Side-chain recognition between a minibinder and a bacterial Mrr domain protein

The target was a bacterial type IV restriction endonuclease Mrr domain-containing protein, possibly a single domain of it, with the sequence: MGLTTNQKRLLEAAKAVARELGEHGRCLSGLIGELEVCTRLDLGWRPSDGFDAVTKKGRRIQIKTRKSWSTEKVNPLGRLGRFGRKAGYLFDEGLLVELDSSFEATGIWQLGKDQIRALEEKMPGKGLHVGTFMRRGNRVL

The starting design was a minibinder of 81 residues: MKKISIKDFKEVIEKYGSKKSKEFLKNGKDSEIPKEELAKFLKAVFKKLAGAKLDKEDKEAIEYVQKDKDLEEALIDLFKE

Predicted structure:
């Protein structure tokens, strides 16, 4: 499982280009985060309407990415988009990956589908705070 | 070893791109291209080359690459080395 050799090369190129684009490189954060998670956790990258990756045993993984500023970690009061917004909860686990100012992964946290659904049901409108995900989740990187 | 940069993409487009692809870059080598539009284009290119399914916004961003097979092959080759 994990990324192909070509996908690993594309990941490094995407980081380099995103750094060169300055503030506009943020639109690449999602792609970079998904590829970083798949490399670091040995997942198959399978972006779709309801999830972004799969494990060897077929568990479906939805990934959200947040990039930190150079002087601090990601803002814990920031809000994640809802994991179930577009297609519902068609994943088994949700992951949050933190990227540093150079688009390198510095942390990955995990929550199960039922935990995410229960927490999101308490938050009308937007999804969870970043800090809630990190506090309630299991750190896996 | 050589790192891939935005300049490498522009050079490939200047060499192998169709007229439409070159017009997308608006001279191919200056900062007059809105960086937000360039970022959307590069994101869609990376997704396509990595094997991801493109959504509507991605397809719009790379319309010229999908129609320009010589350019697509050159972009793929850029990452093989």
């Amino acid at each position: 499982m994990g990324l192909t050799t070509n996908q690993k090369r594309l990941l490094e190129a995407a980081k380099a280009v995103a750094r060169e684009l300055g503030e506009h490189g943020r639109c690449l954060s999602g792609l970079i985060g998904e590829l970083e998670v798949c490399t670091r956790l040995d997942l198959g990258w399978r972006p779709s309407d309801g999830f972004d990756a799969v494990t060897k045993k077929g568990r479906r993984i939805q990934i959200k990415t947040r990039k930190s500023w150079s002087t601090e970690k990601v803002n814990p009061l920031g809000r994640l988009g809802r994991f179930g917004r577009k297609a519902g909860y068609l994943f088994d686990e949700g992951l949050l990956v933190e990227l540093d100012s150079s688009f390198e992964a510095t942390g990955i946290w995990q929550l199960g589908k039922d935990q995410i659904r229960a927490l999101e049901e308490k938050m009308p409108g937007k999804g969870l705070h970043v800090g809630t995900f990190m506090r309630r989740g299991n750190r896996v990187l | 070893m050589k790192k891939i940069s935005i300049k490498d993409f522009k050079e490939v487009i200047e060499k192998y791109g169709s007229k439409k692809s070159k017009e997308f870059l608006k001279n191919g080598k200056d900062s007059e291209i809105p960086k937000e539009e360039l970022a959307k284009f590069l994101k869609a290119v990376f997704k396509k080359l990595a094997g991801a399914k493109l959504d509507k916004e991605d397809k719009e961003a790379i319309e010229y690459v999908q129609k320009d097979k010589d350019l697509e092959e050159a972009l793929i080759d850029l990452f093989k080395e």

The site was largely helical. On the target, Leu10, Ala13, Ala14, Val17, Leu21, Leu28, Leu31 and Leu35 offered nonpolar surface, alongside polar Asn6, Gln7, Arg9, Glu12, Glu20 and His24 and a loop bearing Trp45 and Pro47. The starting binder met this site mainly with its third helix, assisted by loop residues Ala52 and Phe79.

All structures and binding changes described here were computed by modelling each variant, and none was measured. Each trial altered the best design so far, called the parent sequence.

The first trial was p.Ile6Arg/p.Ala50Tyr, and in silico its affinity fell far below that of the parent sequence. Binder Ala50 had rested on target Trp45 and shared a backbone hydrogen bond with target Gln7, while Ile6, in the binder's first helix, had no steady contact. The variant could not be placed reliably. Tyrosine may have been too large and rigid beside the indole, or arginine may have disturbed the binder's fold; the pairing left this open.

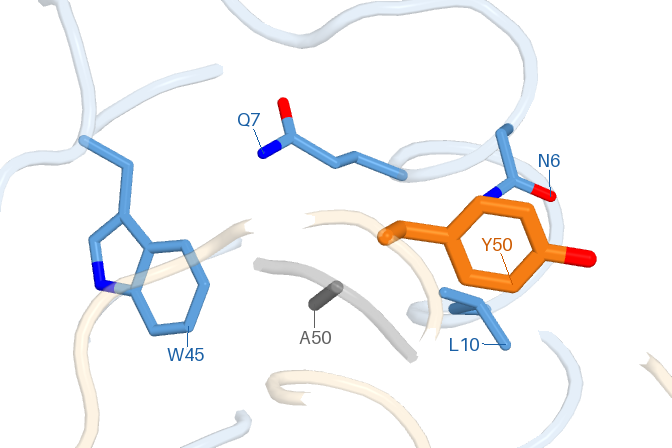
The p.Ala50Tyr variant laid onto the earlier pose near target Gln7, Leu10 and Trp45, with the old side chain gray, the new one orange and target residues blue. These views use one predicted model apiece and draw its polar contacts as dashes; the text counts only contacts that most of the models share.

Predicted binding after p.Lys47Gln was weaker. Lys47, on the binder's third helix, had lain against target Leu31, and with glutamine the binding mode became uncertain. Lysine has a long hydrocarbon stem that can cover a leucine while its charged tip stays in water, and the shorter glutamine probably offered less of that surface.

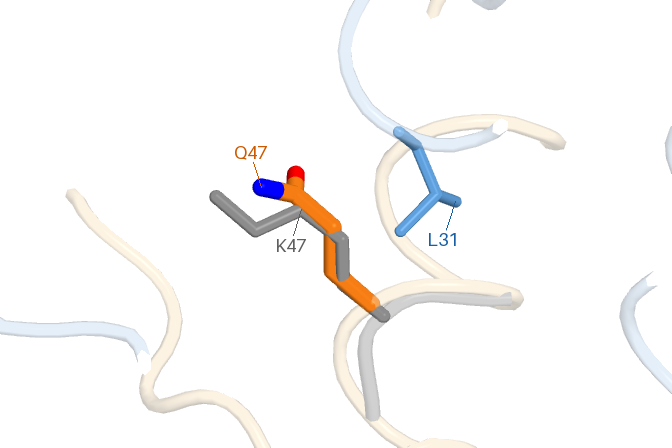
The p.Lys47Gln substitution beside target Leu31.

Next came p.Phe46Val, which tended to worsen modelled binding greatly. From the middle of the binder's interface, Phe46 had spanned target Leu10, Ala13, Ala14 and Val17. No dependable complex emerged with valine. Alanines leave a low spot on a helix surface that a large ring can fill, and valine presumably could not reach into it.

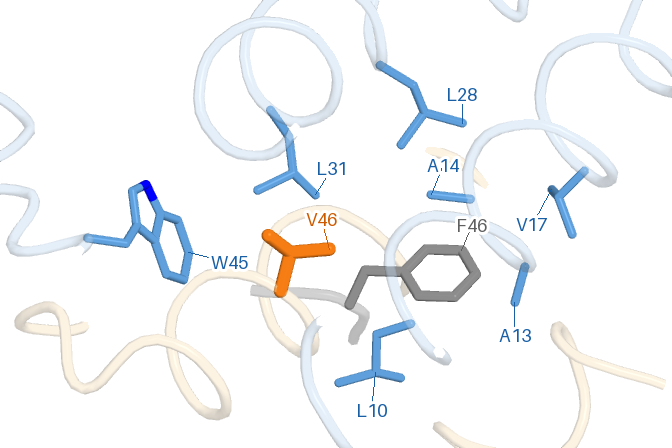
The p.Phe46Val variant on the earlier pose, with target Leu10, Ala13, Ala14 and Val17.

When p.Phe46Trp was tried, it came out behind the parent sequence in the predictions. The indole kept target Leu10, Ala13 and Ala14 but exchanged Val17 for Leu28 and Leu31. Binder Lys35 gained target Leu21 and binder Ala39 gained target Leu28, while binder Leu49 lost target Leu10. The larger ring seemed to be accommodated only by shifting the helix, and the new contacts did not make a better fit.

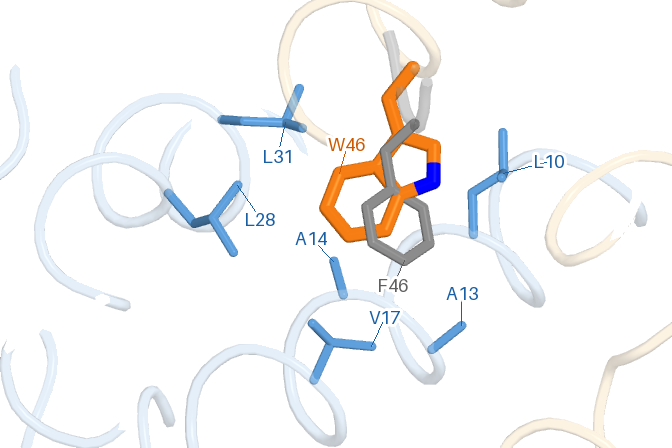
The p.Phe46Trp substitution among target Leu10, Ala13, Ala14, Leu28 and Leu31.

In silico, the affinity of p.Phe79Asn declined sharply. Phe79, in the binder's C-terminal loop, had covered target Leu10 and Ala13 and formed a backbone hydrogen bond with target Arg9. The asparagine variant had no trustworthy placement. A small amide is a poor cover for nonpolar surface, which suggested that the ring had anchored this end of the chain.

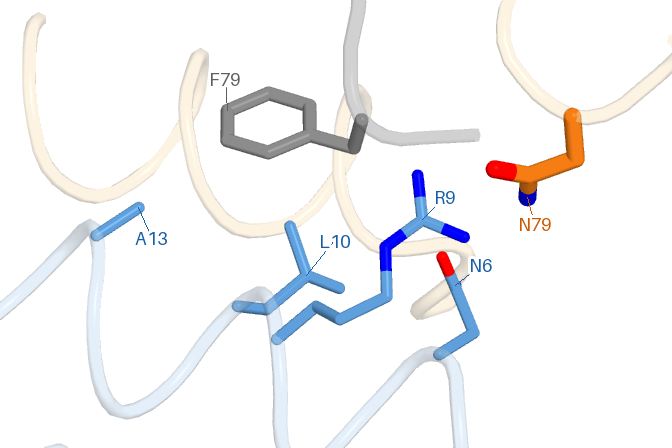
The p.Phe79Asn variant on the earlier pose, near target Arg9, Leu10 and Ala13.

With p.Lys43Ile, binding was computed to be much weaker. Binder Lys43, on the third helix, had leaned on target Leu28, and its replacement left the arrangement of the two proteins in doubt. Although isoleucine is more hydrophobic, it is shorter and branches close to the backbone, so it may have lacked the reach and flexibility this contact required.

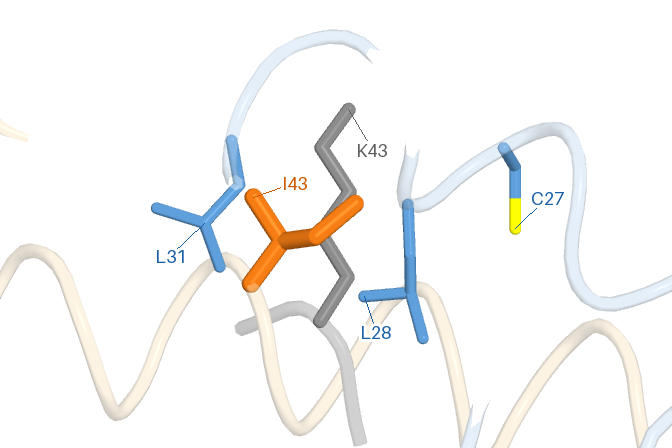
The p.Lys43Ile substitution near target Cys27, Leu28 and Leu31.

The substitution p.Leu49Pro had a strongly adverse effect on predicted binding. Near the end of the binder's third helix, Leu49 had touched target Leu10 and made a backbone hydrogen bond with target Asn6. No convincing complex was found with proline. Because proline has no amide hydrogen and constrains the backbone, it probably distorted the helical turn that presented neighbouring residues to the target.

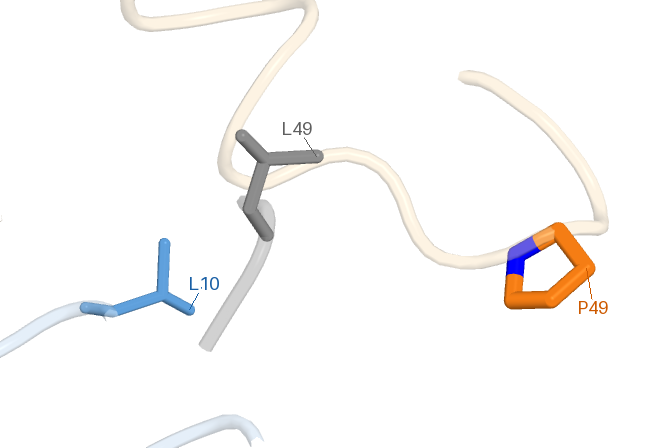
The p.Leu49Pro variant on the earlier pose, beside target Leu10.

On modelling, p.Lys35Phe/p.Ala39Val finished far behind the parent sequence. Binder Lys35 and Ala39, a turn apart on the third helix, had both met target His24, and the variant did not settle into a clear position. A rigid ring and a branched side chain may have crowded the histidine, although neither substitution could be blamed individually.

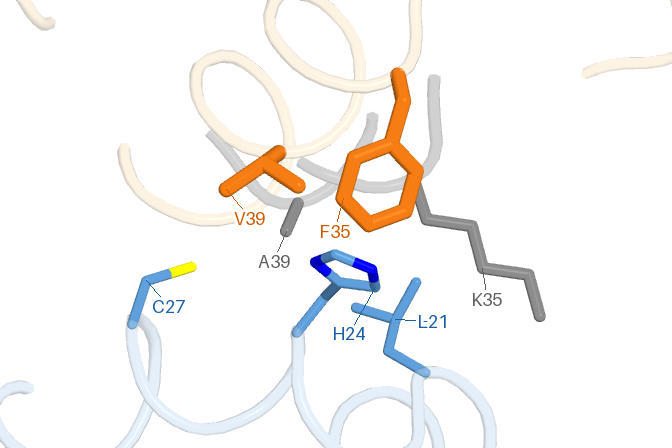
The p.Lys35Phe/p.Ala39Val variant on the earlier pose, around target Leu21, His24 and Cys27.

The computed affinity of p.Phe46Lys dropped steeply. The binder's ring against target Leu10, Ala13, Ala14 and Val17 gave way to a charged chain, and no reliable binding mode remained. Burying an amine on that surface would be costly. Together with the valine and tryptophan results, this implied a pocket selective for both size and nonpolar character.

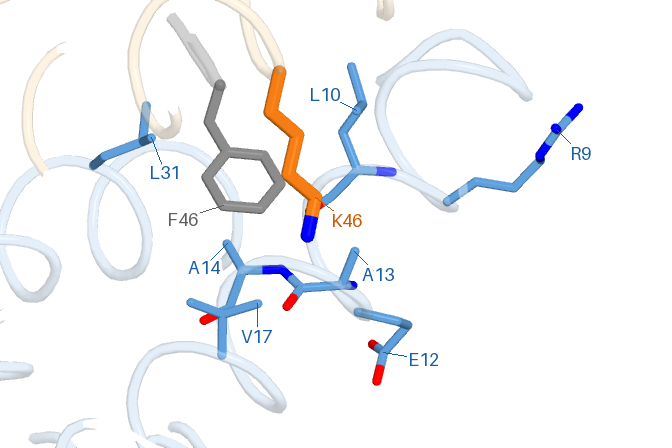
The p.Phe46Lys variant on the earlier pose, among target Leu10, Ala13, Ala14 and Val17.

Binding after p.Ile6Lys was expected to be far weaker. Binder Ile6 had made no steady contact with the target, so lost contacts could not explain why the variant failed to dock convincingly. Both trials that put a positive charge here fared badly, and one possibility was that isoleucine held the first helix against the rest of the binder.

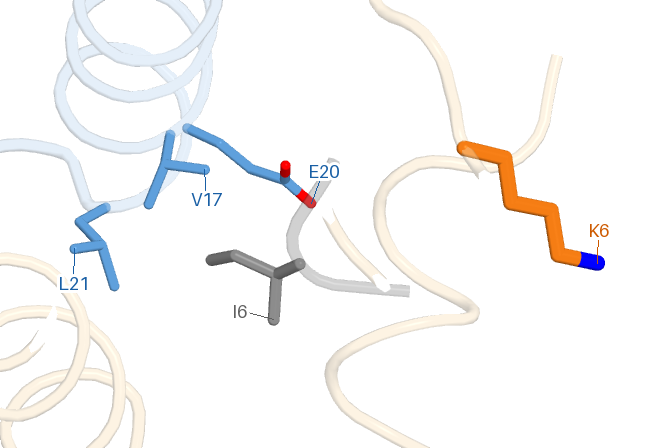
The p.Ile6Lys variant on the earlier pose, with target Val17, Glu20 and Leu21.

Then came p.Val12Ile, which tended to improve predicted binding. Val12, in the binder's first helix, had not engaged the target consistently, whereas isoleucine reached target Ala16 and Val17. Binder Tyr16 also gained a contact with target Glu12. One extra methylene group apparently closed a gap while preserving the branched, nonpolar character of the position. This variant became the parent sequence.

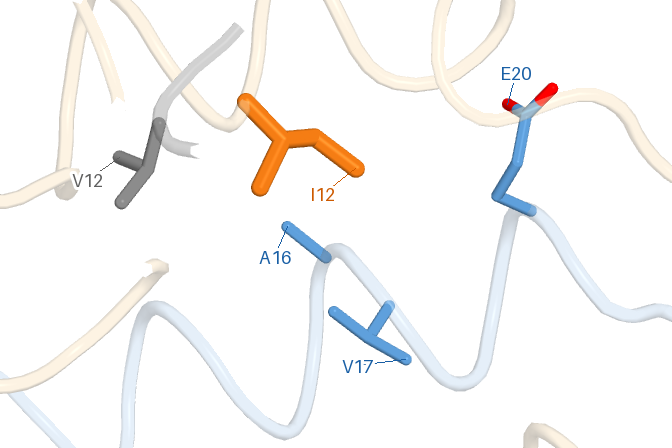
The p.Val12Ile substitution near target Ala16, Val17 and Glu20, with the old binder laid onto the new pose.

When p.Lys35Trp was modelled, it fell well behind the new parent sequence. The contact of binder Lys35 with target His24 gave way to an uncertain complex. This time binder Ala39 was unchanged, so a large aromatic residue at position 35 was sufficient for the loss. As with phenylalanine, a rigid ring seemed ill suited to a place where lysine could bend toward solvent.

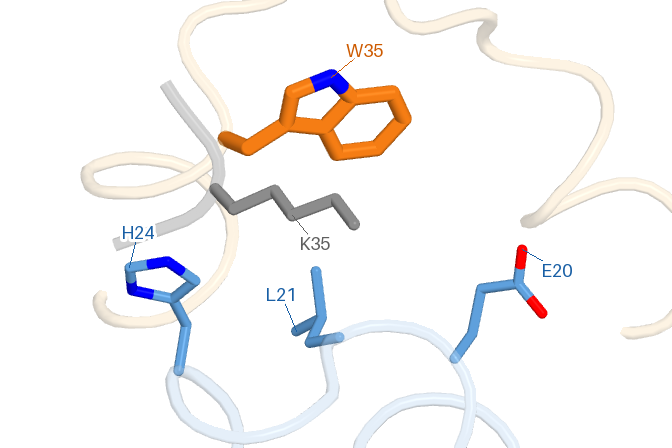
The p.Lys35Trp variant on the earlier pose, near target Glu20, Leu21 and His24.

In silico, p.Leu42Thr lowered affinity substantially. Leu42, a turn from Phe46 on the binder's third helix, had been seated against target Val17, and the threonine variant could not be positioned with confidence. Threonine is short, polar and less favorable in helices, so it probably left the valine poorly covered.

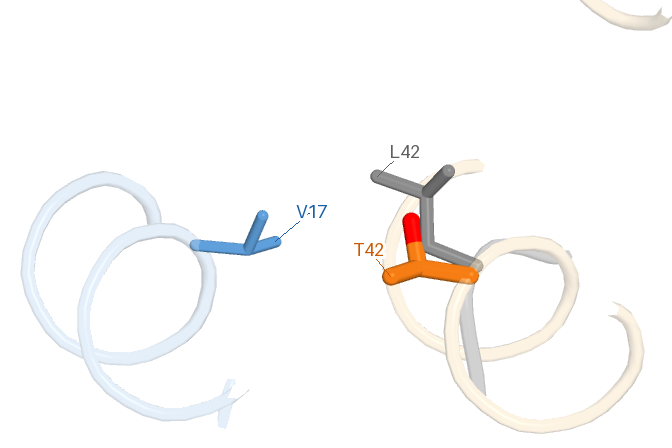
The p.Leu42Thr substitution opposite target Val17.

Modelled binding after p.Ala52Gln was much weaker. Ala52, in the loop following the binder's third helix, had sat against target Trp45, and glutamine yielded no well-defined complex. A methyl group lets a loop approach an indole closely, and the longer polar side chain may have prevented that approach.

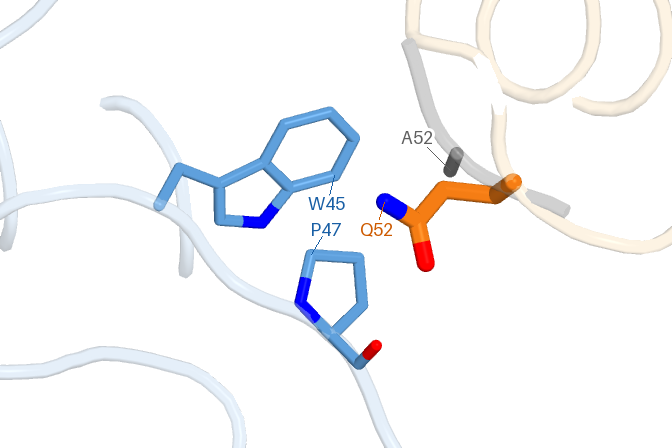
The p.Ala52Gln variant on the earlier pose, beside target Trp45 and Pro47.

The substitution p.Leu49Glu strengthened predicted binding greatly. Like the leucine it replaced, binder Glu49 touched target Leu10 and formed a backbone hydrogen bond with target Asn6, so the contacts did not account for the gain. Glutamate, unlike proline, suits a helix, and it could plausibly rest its methylenes on the target while exposing its charge to water. It joined Ile12 in the parent sequence.

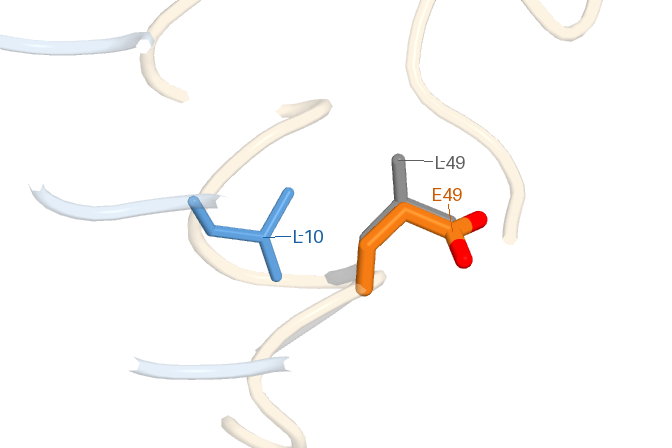
The p.Leu49Glu substitution beside target Leu10.

Put to the same calculation, p.Tyr16Arg came out far behind the parent sequence. Tyr16, in the binder's first helix, had lain across target Glu12 and Ala13, with a backbone hydrogen bond to target Arg9. Arginine made no lasting contact. Binder Phe9 also lost target Val17, Glu20 and Leu21, although binder Ala52 gained target Pro47. The tyrosine appeared to help seat the entire first helix, and the chance of pairing with target Glu12 did not compensate for its removal.

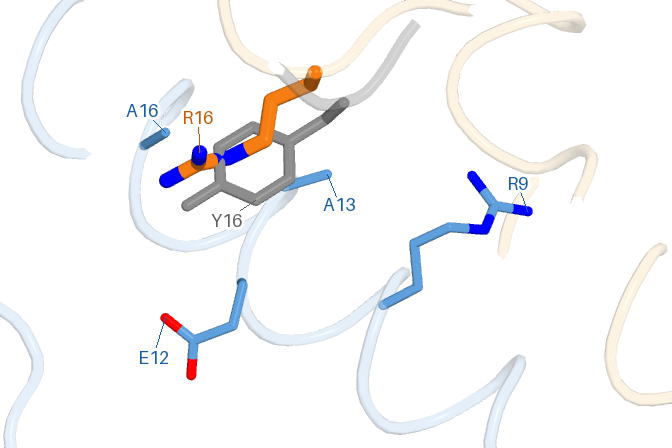
The p.Tyr16Arg substitution near target Arg9, Glu12, Ala13 and Ala16.

The computed affinity of p.Leu42Met/p.Ala50Leu improved over that of the parent sequence. Binder Met42 retained target Val17. Binder Leu50 kept target Trp45, replaced the backbone hydrogen bond to target Gln7 with packing, and reached target Leu10 and Leu31. Elsewhere, binder Leu38 and Ala39 picked up target Leu21 and His24, respectively, while binder Phe46 lost a contact it had acquired with target Leu28 and binder Glu49 lost its bond to target Asn6. Leucine may have filled a nonpolar recess that alanine left partly empty, but its contribution was not separated from that of methionine. Both were carried forward.

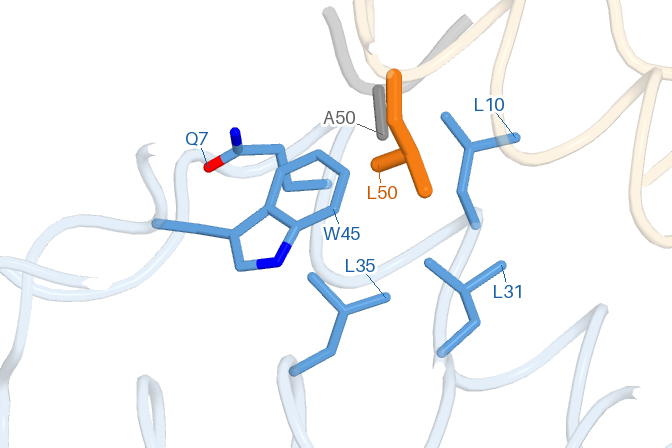
The p.Ala50Leu substitution among target Gln7, Leu10, Leu31, Leu35 and Trp45.

Predicted binding after p.Phe9Tyr/p.Tyr16Leu was far weaker. In the binder's first helix, Phe9 had covered target Val17, Glu20 and Leu21, but Tyr9 held no steady contact. Binder Leu16 touched only target Ala16, giving up the tyrosine's interactions with target Arg9, Glu12 and Ala13. Binder Ile12 gained target Glu20, and binder Phe79 lost target Val17. Either the added hydroxyl or the missing ring could have displaced the helix; the latter would agree with the arginine result.

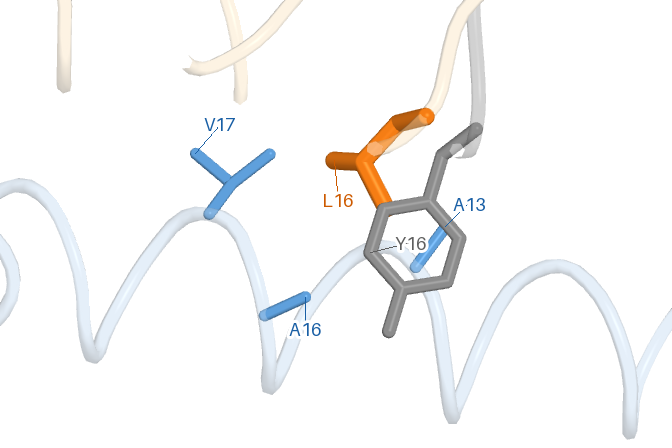
The p.Tyr16Leu substitution near target Ala13, Ala16 and Val17, with the old binder laid onto the new pose.

The best design overall was p.Val12Ile/p.Leu42Met/p.Leu49Glu/p.Ala50Leu, which had a confidently modelled interface and was predicted to bind far better than the starting design. Its sequence was: MKKISIKDFKEIIEKYGSKKSKEFLKNGKDSEIPKEELAKFMKAVFKKELGAKLDKEDKEAIEYVQKDKDLEEALIDLFKE

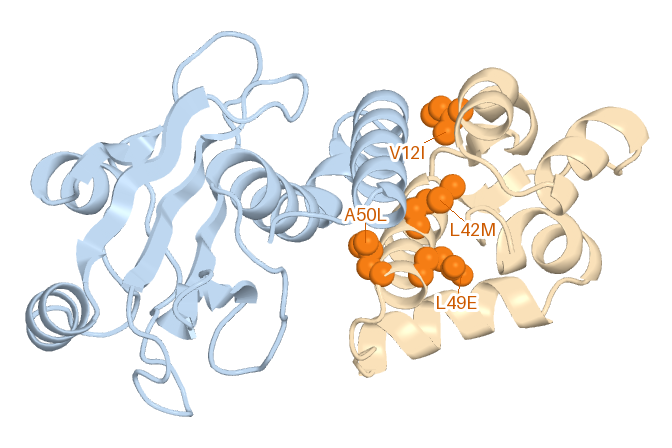
The final complex, with the target pale blue, the binder pale orange and the side chains that differ from the start shown as orange spheres.

For this target, the predictions favored closely fitted nonpolar side chains over the strip formed by target Leu10, Ala13, Ala14 and Val17. On the binder, that meant phenylalanine at positions 46 and 79 and leucine or methionine at 42. Toward target Trp45 they favored a small alanine at 52 and leucine at 50, the latter tested only together with Met42. The first helix did best with Phe9, Ile12 and Tyr16 against the target surface from Arg9 to Leu21. Around these contacts, long, flexible, charged residues were preferred: binder Lys35, Lys43 and Lys47 against target His24, Leu28 and Leu31, respectively, and binder Glu49 beside target Leu10.

The predictions argued against resizing or charging binder Phe46, putting polar residues at 42, 52 or 79, and removing the ring at 16. They also disfavored bulky aromatics at 35, shorter replacements for the lysines at 43 and 47, proline at 49, and a positive charge at 6, even though that position made no steady contact with the target.